The starting design was a 119-residue nanobody set against a response regulatory domain-containing protein from Gammaproteobacteria.

Target: MENNKSGTILVVEDEPGVRDVAVQMLEFAGFDVIEAVDAASGLQRFKENPQIDLVFTDVIMPGGTSGIEMSKEILVQNPHILILLATGYLDKAEALIDKAAHSSNIAGVAKPYDINIIPDLISSMISSASAEPL

Starting nanobody: EVQLVESGGGVVQPGGSLRLSCAASGSIYRILPMAWYRQAPGKQRELVALIMSNGNTHSADSVKGRFTISRVNAKDTVYLQMNSLRPEDTALYYCYMDVLVGKKGANYWGQGTLVTVSS

Numbering runs sequentially along each chain, without an antibody scheme, and residues belong to the binder unless marked as the target's. All structures and effects on binding are computed estimates, untested by experiment.

The nanobody lay across a target strand, the loop following it and a neighboring helix. L32 and P33 in CDR1 and D98 in CDR3 met the strand around target V109 and A110, while R30 formed a salt bridge with target D98. In CDR2, L50, M52 and H58 covered the helix along target L121, S124 and M125. Framework residues Y37, L47 and W109 added contacts around target D114, I117 and D120.

## Step 1: H58Y and K103E

With H58Y in CDR2 and K103E in CDR3, the design ranked higher and became the best design so far. Y58 rested against target S124 as histidine had, offering a larger ring. K103 had leaned on target D91, whereas E103 only grazed target G88. N54 also lost its hydrogen bond to the backbone of target S103. These contacts did not explain the gain, and neither swap was tested alone.

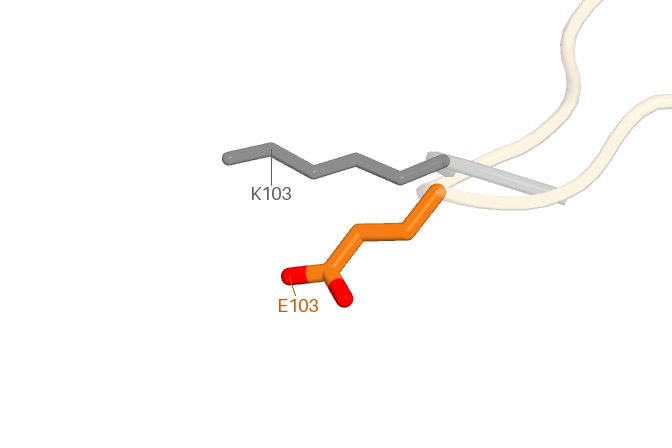
K103E, with the old binder laid onto the new pose, the old side chain gray and the new one orange; target residues, blue in close-ups, are too distant to be drawn. Here and below, any dashes link polar atoms that lie close in one sampled model; the text follows the consensus of the predictions, so the two can differ.

## Step 2: N54L

The CDR2 swap N54L ranked far lower. In the best design so far, N54 hydrogen-bonded to the backbone of target I106, and with leucine the binder could not be placed reliably. A greasy side chain may be a poor match for exposed backbone polar groups.

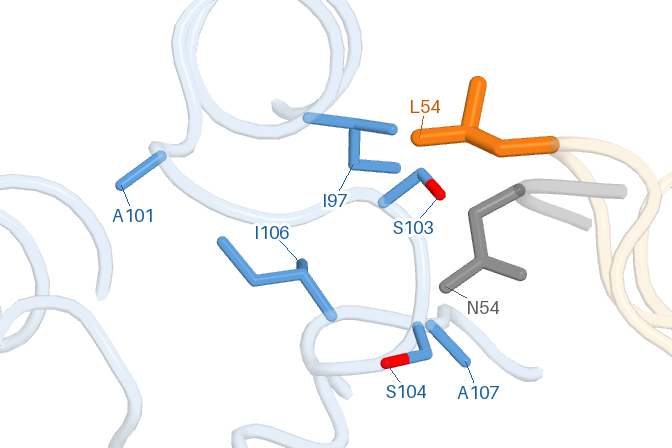
N54L beside target I97, A101, S103, S104, I106 and A107.

## Step 3: S53D and G105A

Pairing S53D in CDR2 with G105A in CDR3 was expected to reduce affinity sharply. S53 had hydrogen-bonded to the backbone of target G108, and G105 had skimmed target A110, K111 and P112. The variant's position was uncertain. Either a new charge near the strand or a methyl group in a tight space could have been responsible.

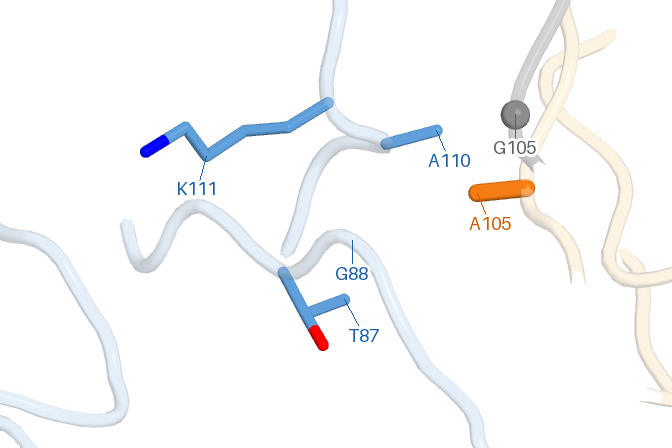
G105A near target T87, G88, A110 and K111.

## Step 4: M52R

M52R, in CDR2, ranked far below the best design so far. Methionine had filled a hydrophobic patch formed by target A107, L121 and M125, and the arginine variant had no dependable binding position. Bringing a charge to that patch may have been costly in this sequence background.

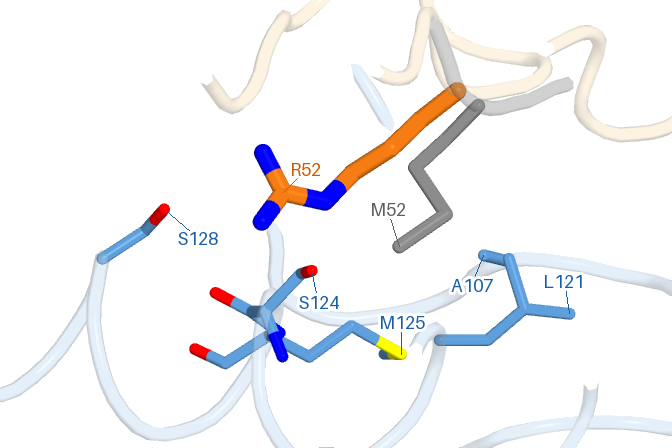
M52R laid onto the earlier design's pose, with target A107, L121, S124, M125 and S128.

## Step 5: M52R and D98N

Combined with D98N in CDR3, M52R ranked higher, and both swaps were carried forward. R52 kept methionine's contacts with target L121 and M125 and added a hydrogen bond to the backbone of target S104. N98 retained aspartate's hydrogen bond to the backbone of target A110 and sat closer against that residue. N107 gained contact with target Y113 and D114, although S53 and N54 lost their bonds to the target backbone.

Only D98N separated this variant from step 4, so it made the difference when arginine was present. A neutral amide plausibly sat more easily against the strand than a carboxylate. Whether R52 itself helped remained open, since D98N was never tried alone.

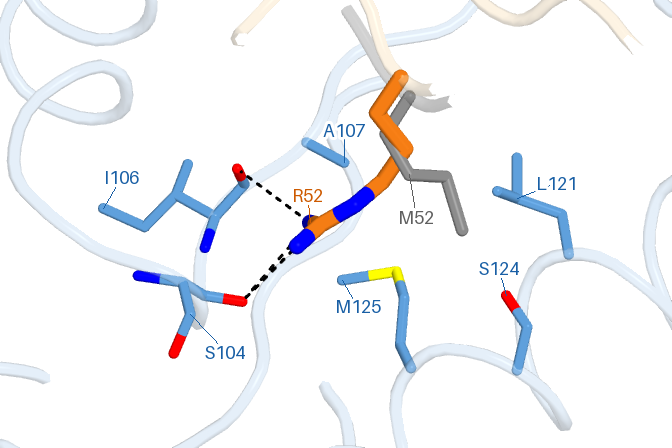
M52R among target S104, I106, A107, L121, S124 and M125.

## Step 6: R30K and Y96F

R30K in CDR1 with Y96F in CDR3 ranked much lower. R30 had by now settled against target L90, forming a salt bridge with target E94, while Y96 lay against target D114 and I117. The variant could not be docked with confidence. Both swaps were conservative, but lysine has fewer hydrogen-bonding options than arginine and phenylalanine lacks tyrosine's hydroxyl, so either might have mattered.

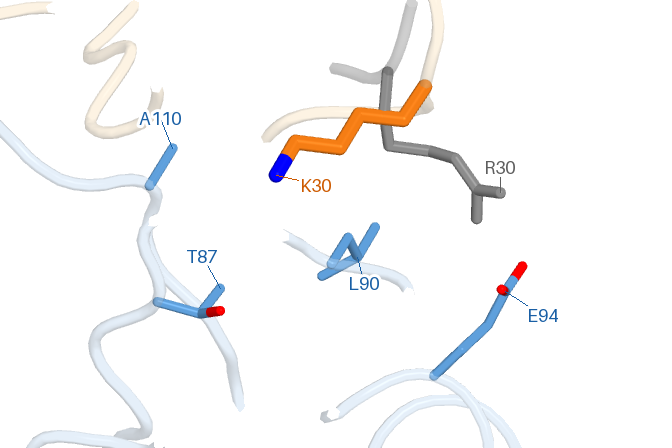
R30K laid onto the earlier design's pose, with target T87, L90, E94 and A110.

## Step 7: L32S and P33Q

The CDR1 swaps L32S and P33Q were expected to reduce affinity. L32 had nestled against target L90, V109 and A110, which serine only brushed. Q33 met target L121 in place of proline's partner, target V109. Thinner hydrophobic cover over the strand was a likely cause, though the swaps were not separated.

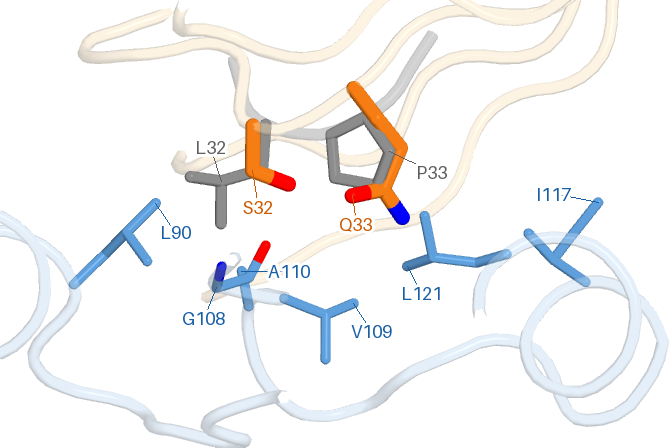
L32S and P33Q with target L90, G108, V109, A110, I117 and L121.

## Step 8: N98W

Introducing N98W in CDR3 put the design far lower in rank. Asparagine had fitted against target A110 and bonded to its backbone, whereas tryptophan left the complex poorly defined. Its rigid double ring was probably too large for a site that suited a compact polar group.

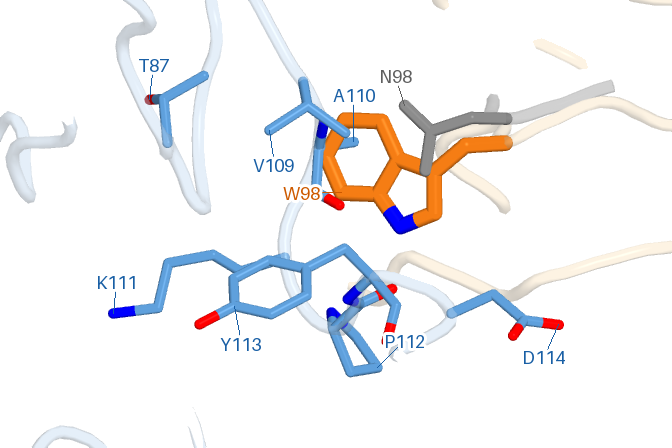
N98W laid onto the earlier design's pose, with target T87 and V109 through D114.

## Step 9: Y58S and G105L

A large drop in affinity was predicted for Y58S in CDR2 plus G105L in CDR3. Y58 had covered target S124, and G105 now shared a backbone-to-backbone hydrogen bond with target K111. No trustworthy arrangement emerged for the variant. Serine removed a broad contact surface and leucine added bulk where the chains ran close, so both were plausible causes.

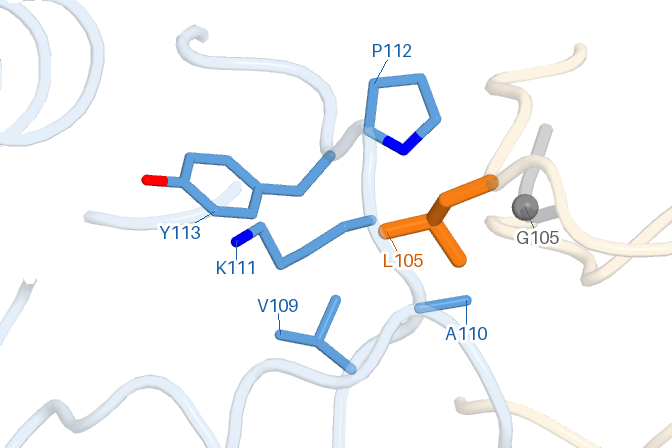
G105L laid onto the earlier design's pose, with target V109 through Y113.

## Step 10: E103Y and N107W

Two CDR3 swaps, E103Y and N107W, together ranked far lower. E103 had touched target Y89. N107 had lain against target Y113 and D114, hydrogen-bonding to the backbone of target P112 and D114. The variant's placement was unreliable, perhaps because tryptophan could not reproduce the amide's close fit to the loop, though E103Y may have contributed.

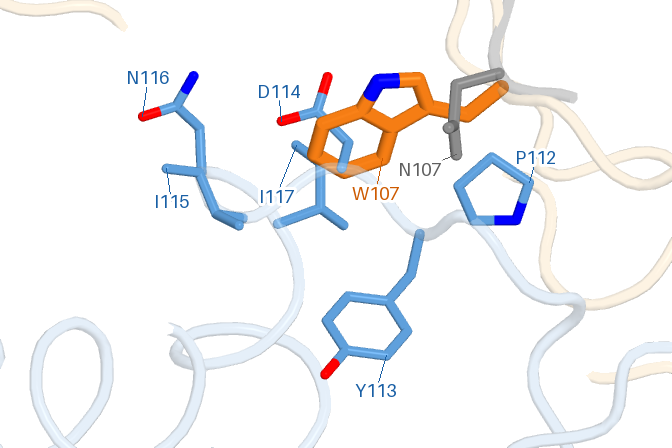
N107W laid onto the earlier design's pose, with target P112 through I117.

## Step 11: R30T and G105Y

The variant carrying R30T in CDR1 and G105Y in CDR3 ranked much lower. T30 made no lasting contact, giving up arginine's hold on target L90 and E94. Y105 reached target L90 and A110 but lacked glycine's backbone bond to target K111, and L100 lost contact with target A110. New contacts from P33 to target L121 and from Y37 to target N116 apparently could not compensate.

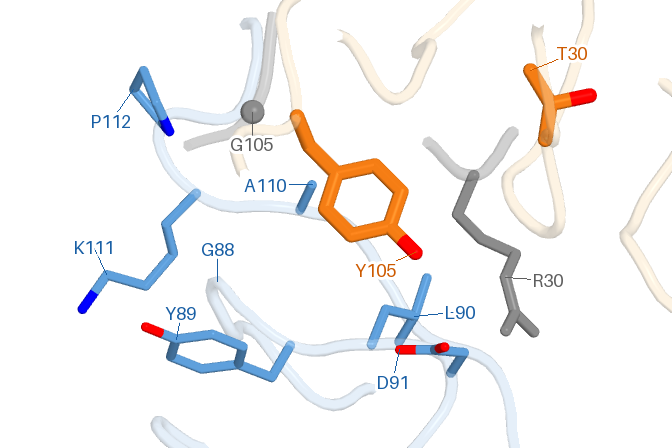
G105Y and R30T with target G88, Y89, L90, D91, A110, K111 and P112.

## Step 12: L100E

On its own, L100E in CDR3 was expected to reduce affinity greatly. Leucine had sat against target L90 and A110, and with glutamate the binder found no convincing position. The swap likely traded a good hydrophobic contact for a charge that those side chains could not stabilize.

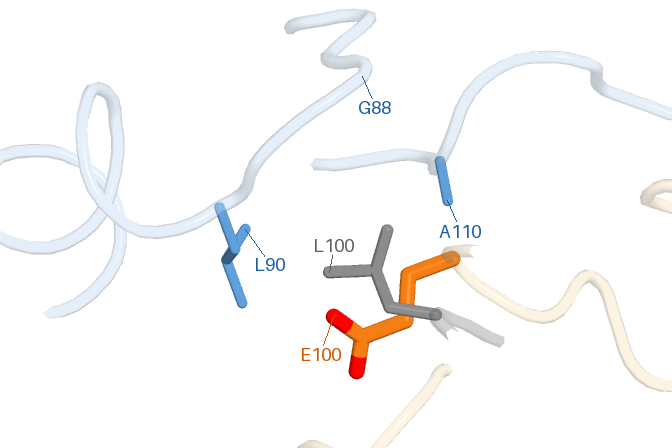
L100E laid onto the earlier design's pose, with target G88, L90 and A110.

## Step 13: R30S and N98D

R30S in CDR1 and the CDR3 reversal N98D ranked far lower as a pair. Serine was too short to replace arginine's salt bridge to target E94, aspartate put a charge back beside target A110, and the modeled complex was doubtful. This echoed step 4, which also combined R52 with D98, but the loss of R30 prevented a clean attribution.

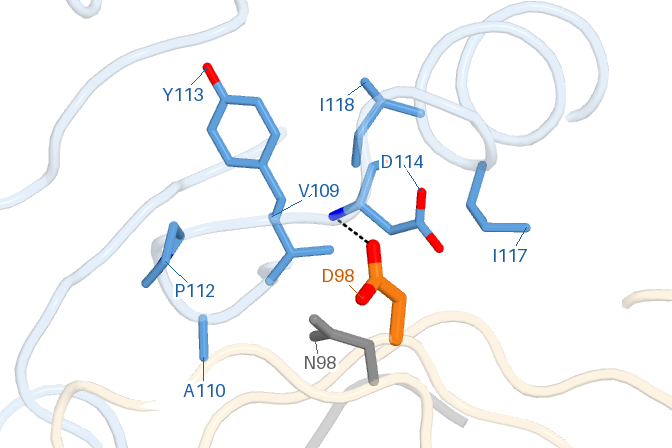
N98D near target V109, A110, P112, Y113, D114, I117 and I118.

## Step 14: V99A

V99A in CDR3 was expected to enhance affinity and joined the best design so far. Valine and alanine alike made only glancing contact with target A110, and P33 lost its contact with target V109. The interface offered no clear explanation; the smaller side chain may have let CDR3 settle more comfortably.

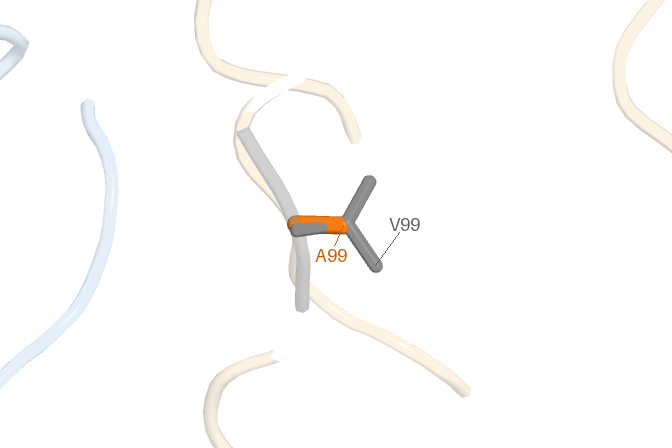
V99A, with no target residue near enough to be drawn.

## Step 15: R52F and A99W

Swapping in R52F in CDR2 and A99W in CDR3 gave a far lower rank. R52 had spanned target A107, L121 and M125 and bonded to the backbone of target S104, while A99 hardly met the target. The variant's position was unresolved. Phenylalanine could not supply that bond, and tryptophan may have crowded a position where trimming had just helped.

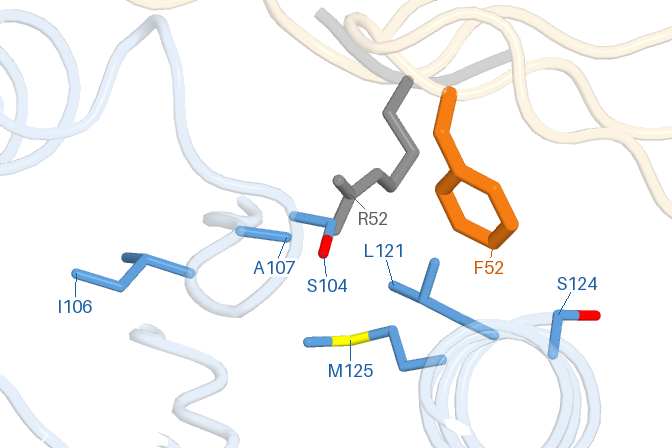
R52F among target S104, I106, A107, L121, S124 and M125.

## Step 16: Y29H and G105P

Y29H in CDR1 with G105P in CDR3 was expected to reduce affinity substantially. Y29 had no consistent target partner, and histidine only brushed target L90. P105 pressed against target A110 and K111 without glycine's backbone bond. Proline has no backbone NH and restricts loop shape, making it the likelier cause.

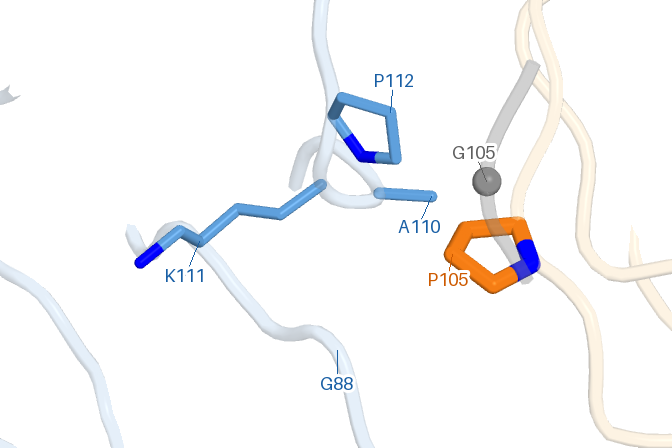
G105P beside target G88, A110, K111 and P112.

## Step 17: Y58R and N107Y

Together, Y58R in CDR2 and N107Y in CDR3 ranked far lower. They replaced the ring lying on target S124 and the amide bonded to the backbone of target P112 and D114, and left no credible binding arrangement. As in step 10, an aromatic residue at 107 may have been too bulky, but it was again not tested alone.

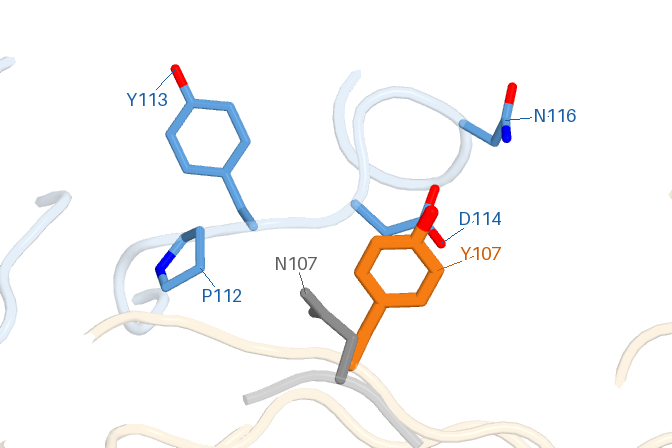
N107Y laid onto the earlier design's pose, with target P112, Y113, D114 and N116.

## Step 18: Y29F and R30K

With Y29F and R30K in CDR1, the rank was essentially unchanged, and neither swap was kept. F29 gained a contact with target L90 that tyrosine had lacked. K30 left arginine's partner, target E94, to lie against target I97 and form a salt bridge with target D98, while P33 regained target V109. Lysine was therefore tolerable here, which cast suspicion on Y96F in step 6, although the backgrounds differed.

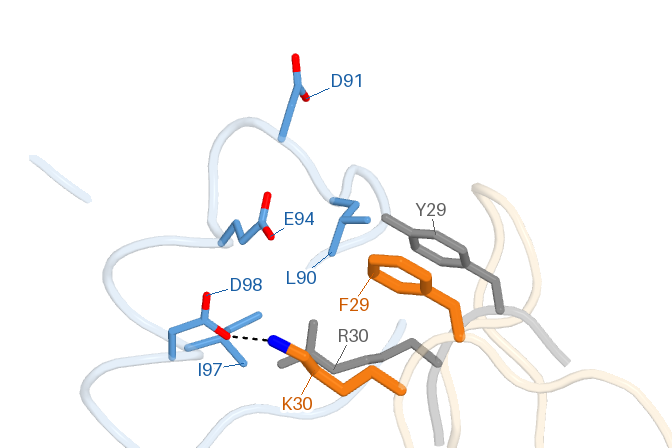
R30K and Y29F with target L90, D91, E94, I97 and D98.

## The final design

The best design overall came from step 14 and carried M52R, H58Y, D98N, V99A and K103E. It ranked far higher than the start, with a confidently predicted interface.

Final nanobody: EVQLVESGGGVVQPGGSLRLSCAASGSIYRILPMAWYRQAPGKQRELVALIRSNGNTYSADSVKGRFTISRVNAKDTVYLQMNSLRPEDTALYYCYMNALVGEKGANYWGQGTLVTVSS

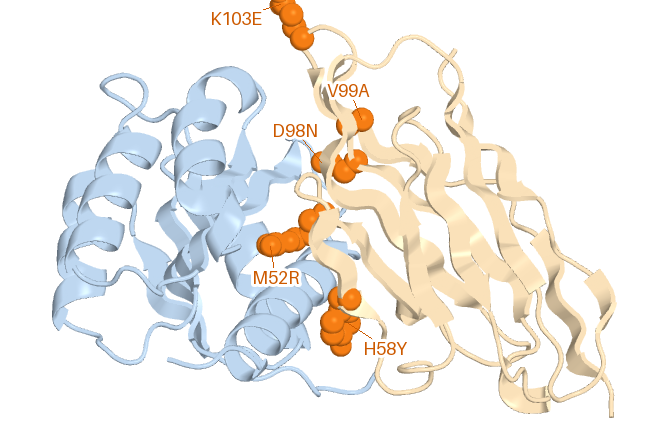
The whole final complex, with the target pale blue, the binder pale orange and side chains that differ from the start as orange spheres.

## What this target wants

The predictions favor hydrophobic cover over target L90, V109 and A110, supplied by L32 and L100, alongside compact residues that pair with the target backbone: N98 with target A110, G105 with target K111, and N107 with target P112 and D114. Every variant replacing G105 or N107 ranked far lower, though each carried a second swap. Alanine was preferred to valine at 99.

Along the helix, the models favor Y58 over target S124 and a long side chain at 52 across target L121 and M125, with arginine succeeding only alongside N98. Position 30 appears to suit a long positive residue that reaches target E94 or D98. Y37, L47, L50, Y96 and W109 completed the interface around target D114, I117, D120 and L121, but none was varied alone.

The predictions argue against a negative charge at 100, aspartate at 98 together with R52, leucine at 54, and bulk at 98. Less certainly, they discourage enlarging 99, 105 or 107 and placing short polar residues at 30 or 32.